The starting design was a 124-residue nanobody modelled against a mostly helical surface of the UPF0297 protein CHY_0540 from Carboxydothermus hydrogenoformans. The structures and binding effects described here are all predictions, not experimental findings.

Target sequence: MGEDMEKTMRFGFDKEKNTKHKALLLTIYEALQEKGYNPINQLVGYLLSGDPAYITSHKNARNLIRKIERDELLEELLKVYLERE

Starting nanobody, numbered sequentially rather than by an antibody scheme: QVQLQESGGGLVQPGSSLRLSCAASGFTLVALESHWVRQAPGKGPEWVSSILPSGRFINYATSVKGRFSISRDNPSKTLYLQMNSLRPEDSAVYYCAAWFIDEDDGDLDVHEYRGQGTQVTVSS

Predicted complex (target, then binder):
Amino acid sequence: MGEDMEKTMRFGFDKEKNTKHKALLLTIYEALQEKGYNPINQLVGYLLSGDPAYITSHKNARNLIRKIERDELLEELLKVYLERE
Amino acid sequence: QVQLQESGGGLVQPGSSLRLSCAASGFTLVALESHWVRQAPGKGPEWVSSILPSGRFINYATSVKGRFSISRDNPSKTLYLQMNSLRPEDSAVYYCAAWFIDEDDGDLDVHEYRGQGTQVTVSS
């Protein structure tokens, strides 16, 4: 369901200054959802482990996640979360 | 390679509407997210709105939410931005942009392509 994803990503989009991370994460989220995974669970698994096997190969999502530096993404997510009102 | 061409800008009164179009050509690449960015004189670029090829995950900057609407027509490879209730602060050059997968150099790369922009001026 896109509702939880939309709520989670809504505050990030208004403050996010790097559209590359947004474009890739949304594409990967959709690919995971199409394959029947819980996209947040798989993304969290990847972020914690560094193992791209958490990410489906559907629509090149596994290769796309490799284009995101995990530390940069985590920094951005933390900044957005800590700056929300 | 990929070329993006914006059109539909102009000079309008506050409260007016405009629809911007962005035609894409040169398709050896796989399209990802598409978006609109605007840049006013003396300011940095501002992201406005984004959409996926599926038409899902539509998002807007808070400054335009409720007034602007992004859409796409996949058969014509065209991205749109409907701008309603225009304000003087919306005056800017509007660029369409999109992320693509580029496979031509034997490796999978992700590149952003941008058009040349279209001027929108809102003044009394």

All three binding loops took part. In CDR1, L32 rested on target T27 and L64, and E33 on target A23. In CDR2, L52 covered target L26 and E30, and F57 lay against target L26 and Y29. S54 hydrogen-bonded to target E30, while R56 formed a salt bridge with that glutamate and a hydrogen bond to target Q33.

In CDR3, W99 sat on target K20 and A23, I101 on target L64, and V110 on target K20 and L24. L108 touched target N60 and N63 and made a backbone hydrogen bond to target K67, which also paired with the binder's D109.

The first variant, E33Y with R56Y and I101Y, was computed to be unfavorable. It had no reliable pose, so its new contacts are unknown. Tyrosine could not have kept R56's salt bridge to target E30, though any of the swaps may have been responsible.

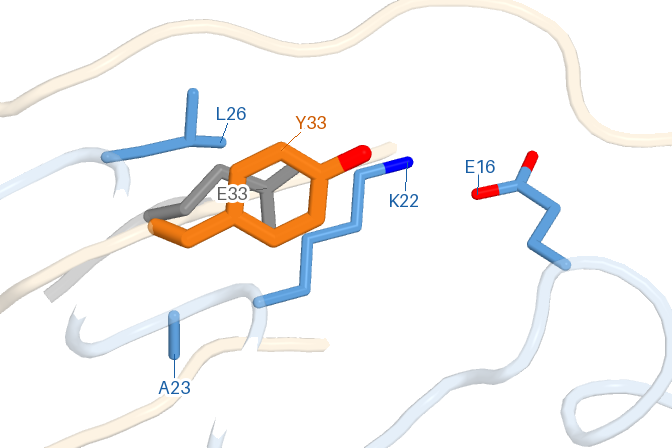
E33Y near target E16, K22, A23 and L26, with the old binder overlaid on the new pose (old side chain gray, new orange, target residues blue). In every panel, a dashed line is a polar contact in that particular model; only those that persist from model to model count as bonds in the text.

Pairing E33F with F57M was also computed to be unfavorable. This put a large ring where glutamate had met target A23 and removed one from target L26 and Y29. The pose was too uncertain to show which mattered.

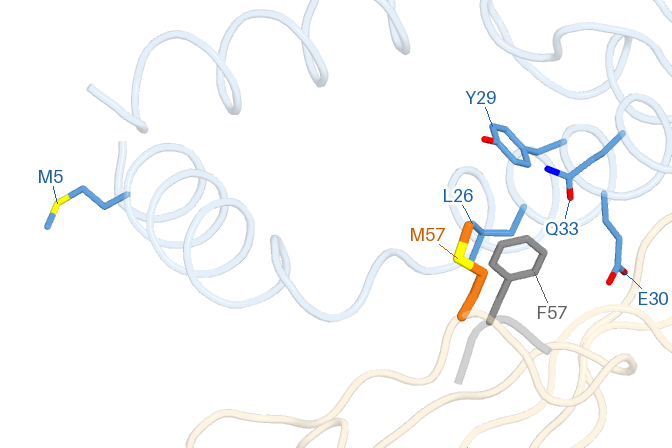
F57M with target M5, L26, Y29, E30 and Q33.

For H35Y with W99E, the prediction was unfavorable, again without a dependable placement. H35 had only grazed target T19, whereas W99 had covered target K20 and A23. Glutamate may be a poor substitute for that broad ring, even near a lysine.

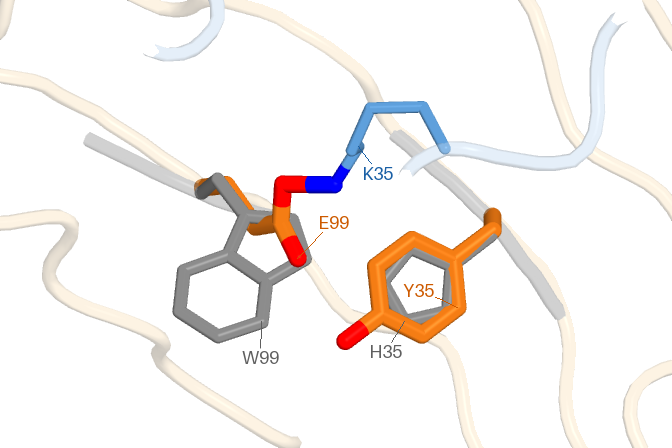
W99E and H35Y with target K35, the old binder overlaid on the new pose.

L52V and D109W together were computed to be unfavorable. Valine shortened the side chain that had reached target L26 and E30, and tryptophan removed the charge paired with target K67. Either loss is a plausible cause, but the new arrangement was unresolved.

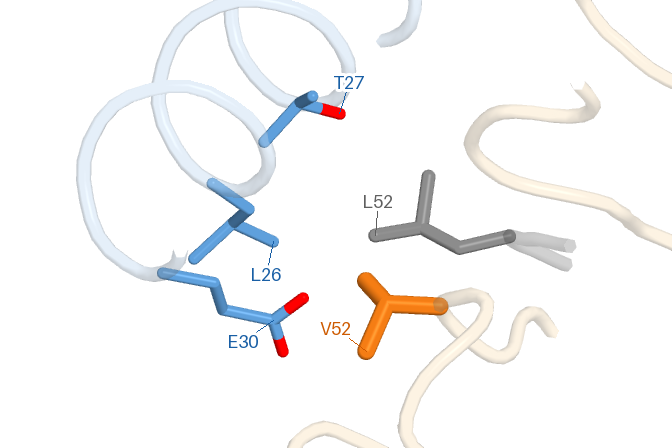
L52V with target L26, T27 and E30.

S54K plus W99N came out unfavorable in the calculation. Lysine might seem a natural partner for target E30, serine's hydrogen-bond partner, but no trustworthy pose supported that pairing. Asparagine also offered much less surface than tryptophan for target K20 and A23.

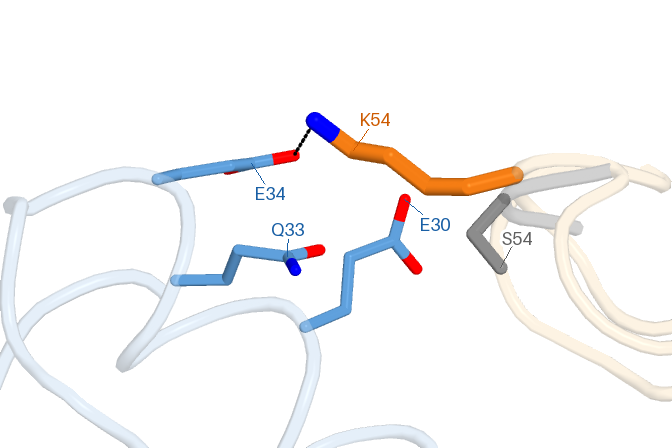
S54K with target E30, Q33 and E34, the old binder overlaid on the new pose.

The combination of E33T and W99Y was computed to be unfavorable. Both original residues had touched target A23, and both replacements were smaller. Shrinking them together may have left that patch poorly covered, although the binder could not be placed with confidence.

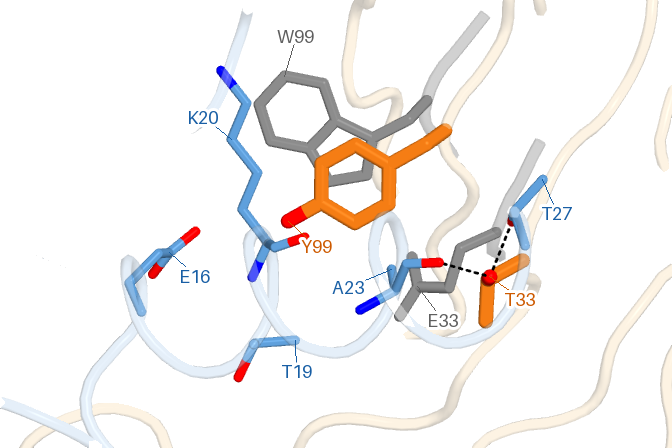
W99Y and E33T with target E16, T19, K20, A23 and T27.

H35N with F57L gave an unfavorable prediction, leaving the starting design as the baseline. The swaps removed the ring that brushed target T19 and the one lying on target L26 and Y29. No clear pose emerged to explain the result.

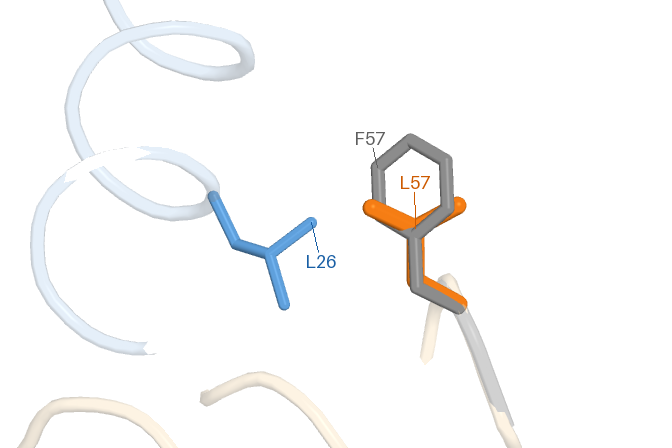
F57L with target L26, the old binder overlaid on the new pose.

W99Y with L108I was computed to be favorable and became the baseline. Y99 kept tryptophan's contacts with target K20 and A23, added target T19, and hydrogen-bonded to the backbone of target K20. Tyrosine suits such a spot by offering a flat packing surface with a polar tip. I108 retained the backbone bond to target K67 and settled against target N63, L64 and K67, leaving target N60.

W99Y had also appeared in an unfavorable pair with E33T, so the accompanying swap mattered. Neither variant isolated the tyrosine's own contribution.

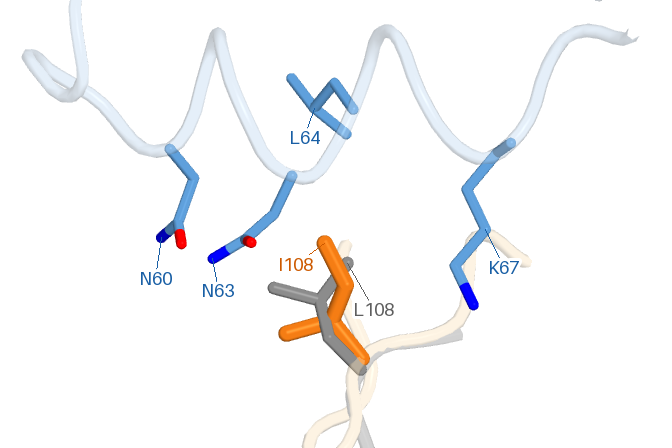
L108I with target N60, N63, L64 and K67.

Adding L32I and E33Y was computed to be favorable too, and both were carried forward. Y33 kept target A23 and reached target L26, nonpolar neighbors that plausibly suit a ring better than a carboxylate. I32 gave up leucine's contact with target L64 and only skimmed target L24 and T27. Meanwhile, I108 picked up target N60 as I101 lost it.

Rings at binder position 33 had featured in unfavorable variants earlier, so any benefit probably depended on the surrounding residues or was outweighed by the other swaps.

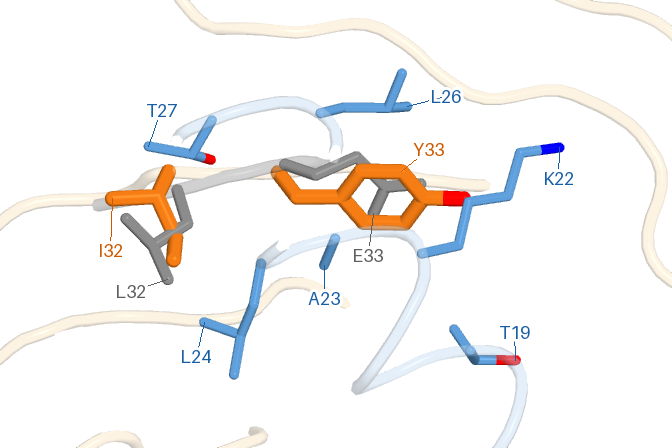
E33Y and L32I with target T19, K22, A23, L24, L26 and T27, the old binder overlaid on the new pose.

F57Y with D104Y was computed to be roughly neutral, and the baseline stood. Y57 preserved the packing against target L26, Y29 and E30 and added a hydrogen bond to target Q33. Position 104 had no lasting contact before or after.

The pose shifted, bringing I32 onto target T27 and the binder's V37 and P45 onto target F13. However, R56 lost its salt bridge to target E30, Y99 its bond to the target K20 backbone, and I108 its contact with target N60. Gains and losses may have cancelled.

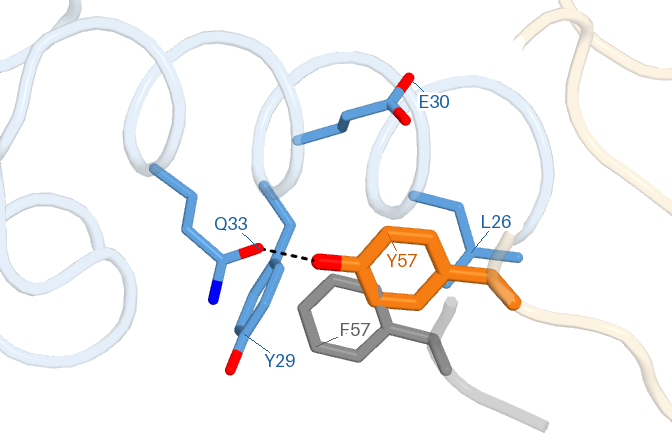
F57Y with target L26, Y29, E30 and Q33.

The computed effect of L52W with I108S was strongly unfavorable, and no convincing pose remained. Tryptophan may have been too bulky for leucine's place on target L26 and E30. Small, polar serine would also struggle to replace isoleucine against target N60, N63 and L64.

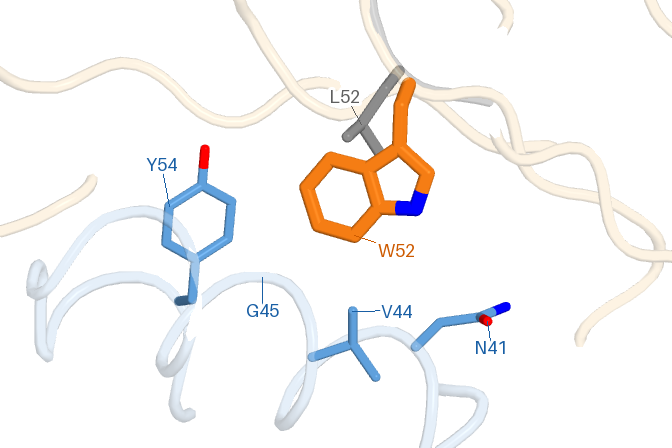
L52W with target N41, V44, G45 and Y54, the old binder overlaid on the new pose.

Y33I and L52H were likewise computed to be highly unfavorable. Both original side chains had leaned on target L26. Removing the ring from one and making the other more polar may have undermined that hydrophobic patch, though the new contacts were uncertain.

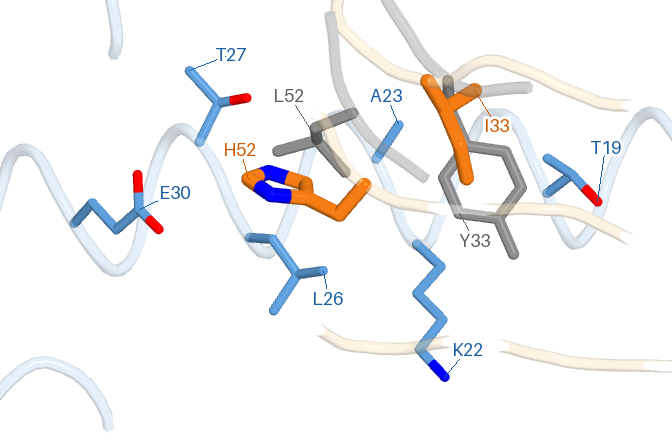
Y33I and L52H with target T19, K22, A23, L26, T27 and E30.

With S54Y and F57L, the prediction was sharply unfavorable and the placement unreliable. A bulky ring replaced the small serine bonded to target E30, while the ring over target L26, Y29 and E30 disappeared. Both variants containing F57L fared poorly, which suggests a preference for an aromatic there without proving it.

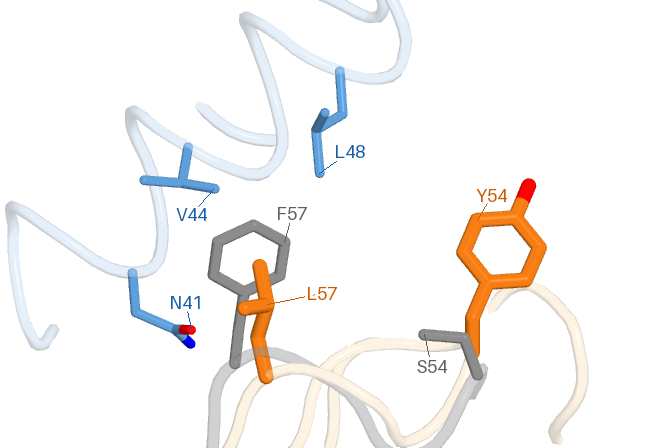
F57L and S54Y with target N41, V44 and L48, the old binder overlaid on the new pose.

V30T, A31L and F57Y together were computed to be favorable and entered the baseline. Y57 again kept phenylalanine's packing and hydrogen-bonded to target Q33, and I32 gained contact with target T27. This time, the contacts lost alongside D104Y were not among the changes. Binder positions 30 and 31 had no consistent target contact before or after. They may have influenced the shape of CDR1, so the credit cannot go to F57Y alone.

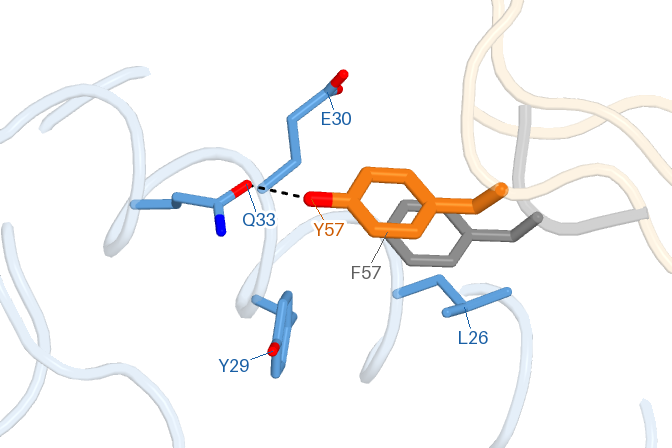
F57Y beside target L26, Y29, E30 and Q33.

Y33V with E103T was computed to be very unfavorable. In this baseline, Y33 touched target T19 and A23, but valine reached only the alanine. E103 had hydrogen-bonded to target N60, which the shorter threonine merely brushed. Elsewhere, I108 lost target L64 and R114 lost a salt bridge to target E16. New contacts from P45 to target E16 and from W47 to target T19 and K22 apparently did not compensate.

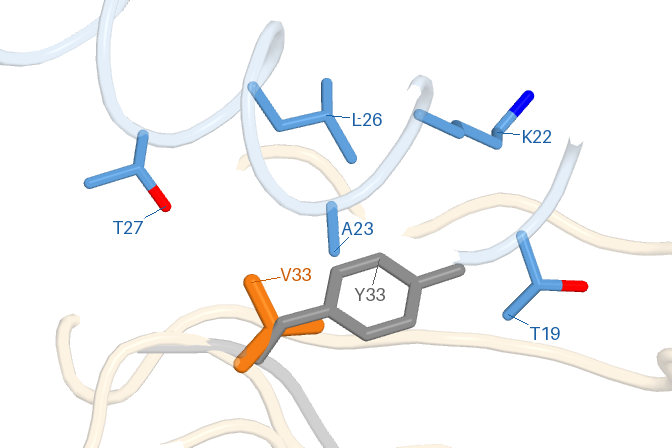
Y33V with target T19, K22, A23, L26 and T27.

The best design therefore carried V30T, A31L, L32I, E33Y, F57Y, W99Y and L108I. It was computed to be far more favorable than the start, with moderate confidence in its predicted interface.

Final sequence: QVQLQESGGGLVQPGSSLRLSCAASGFTLTLIYSHWVRQAPGKGPEWVSSILPSGRYINYATSVKGRFSISRDNPSKTLYLQMNSLRPEDSAVYYCAAYFIDEDDGDIDVHEYRGQGTQVTVSS

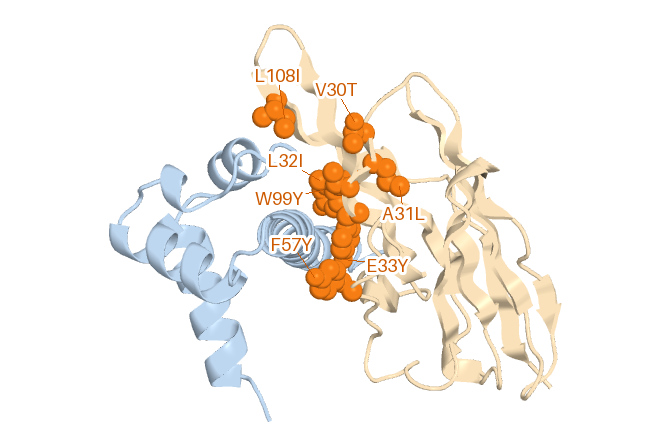
The whole final complex, with the target pale blue, the binder pale orange and the side chains that differ from the start as orange spheres.

Against this target, the predictions favor aromatic side chains along the helical stretch from target T19 to Q33. Tyrosines at binder positions 33 and 99 covered target T19 and A23, and another at 57 covered target L26, Y29 and E30. Y99 and Y57 also supplied hydrogen bonds, to the target K20 backbone and target Q33 respectively. Aliphatic residues completed the packing: I32 on target T27, L52 on target L26 and E30, I108 on target N60, N63 and L64, and V110 on target K20 and L24.

The predictions also favor keeping the polar links from S54 to target E30, E103 to target N60 and R114 to target E16, along with I108's backbone bond to target K67. They argue against smaller side chains at binder position 33, losing the ring at 57 or 99, replacing leucine at 52, enlarging serine at 54, or placing serine at 108. Because every variant combined swaps, each of these preferences remains an inference.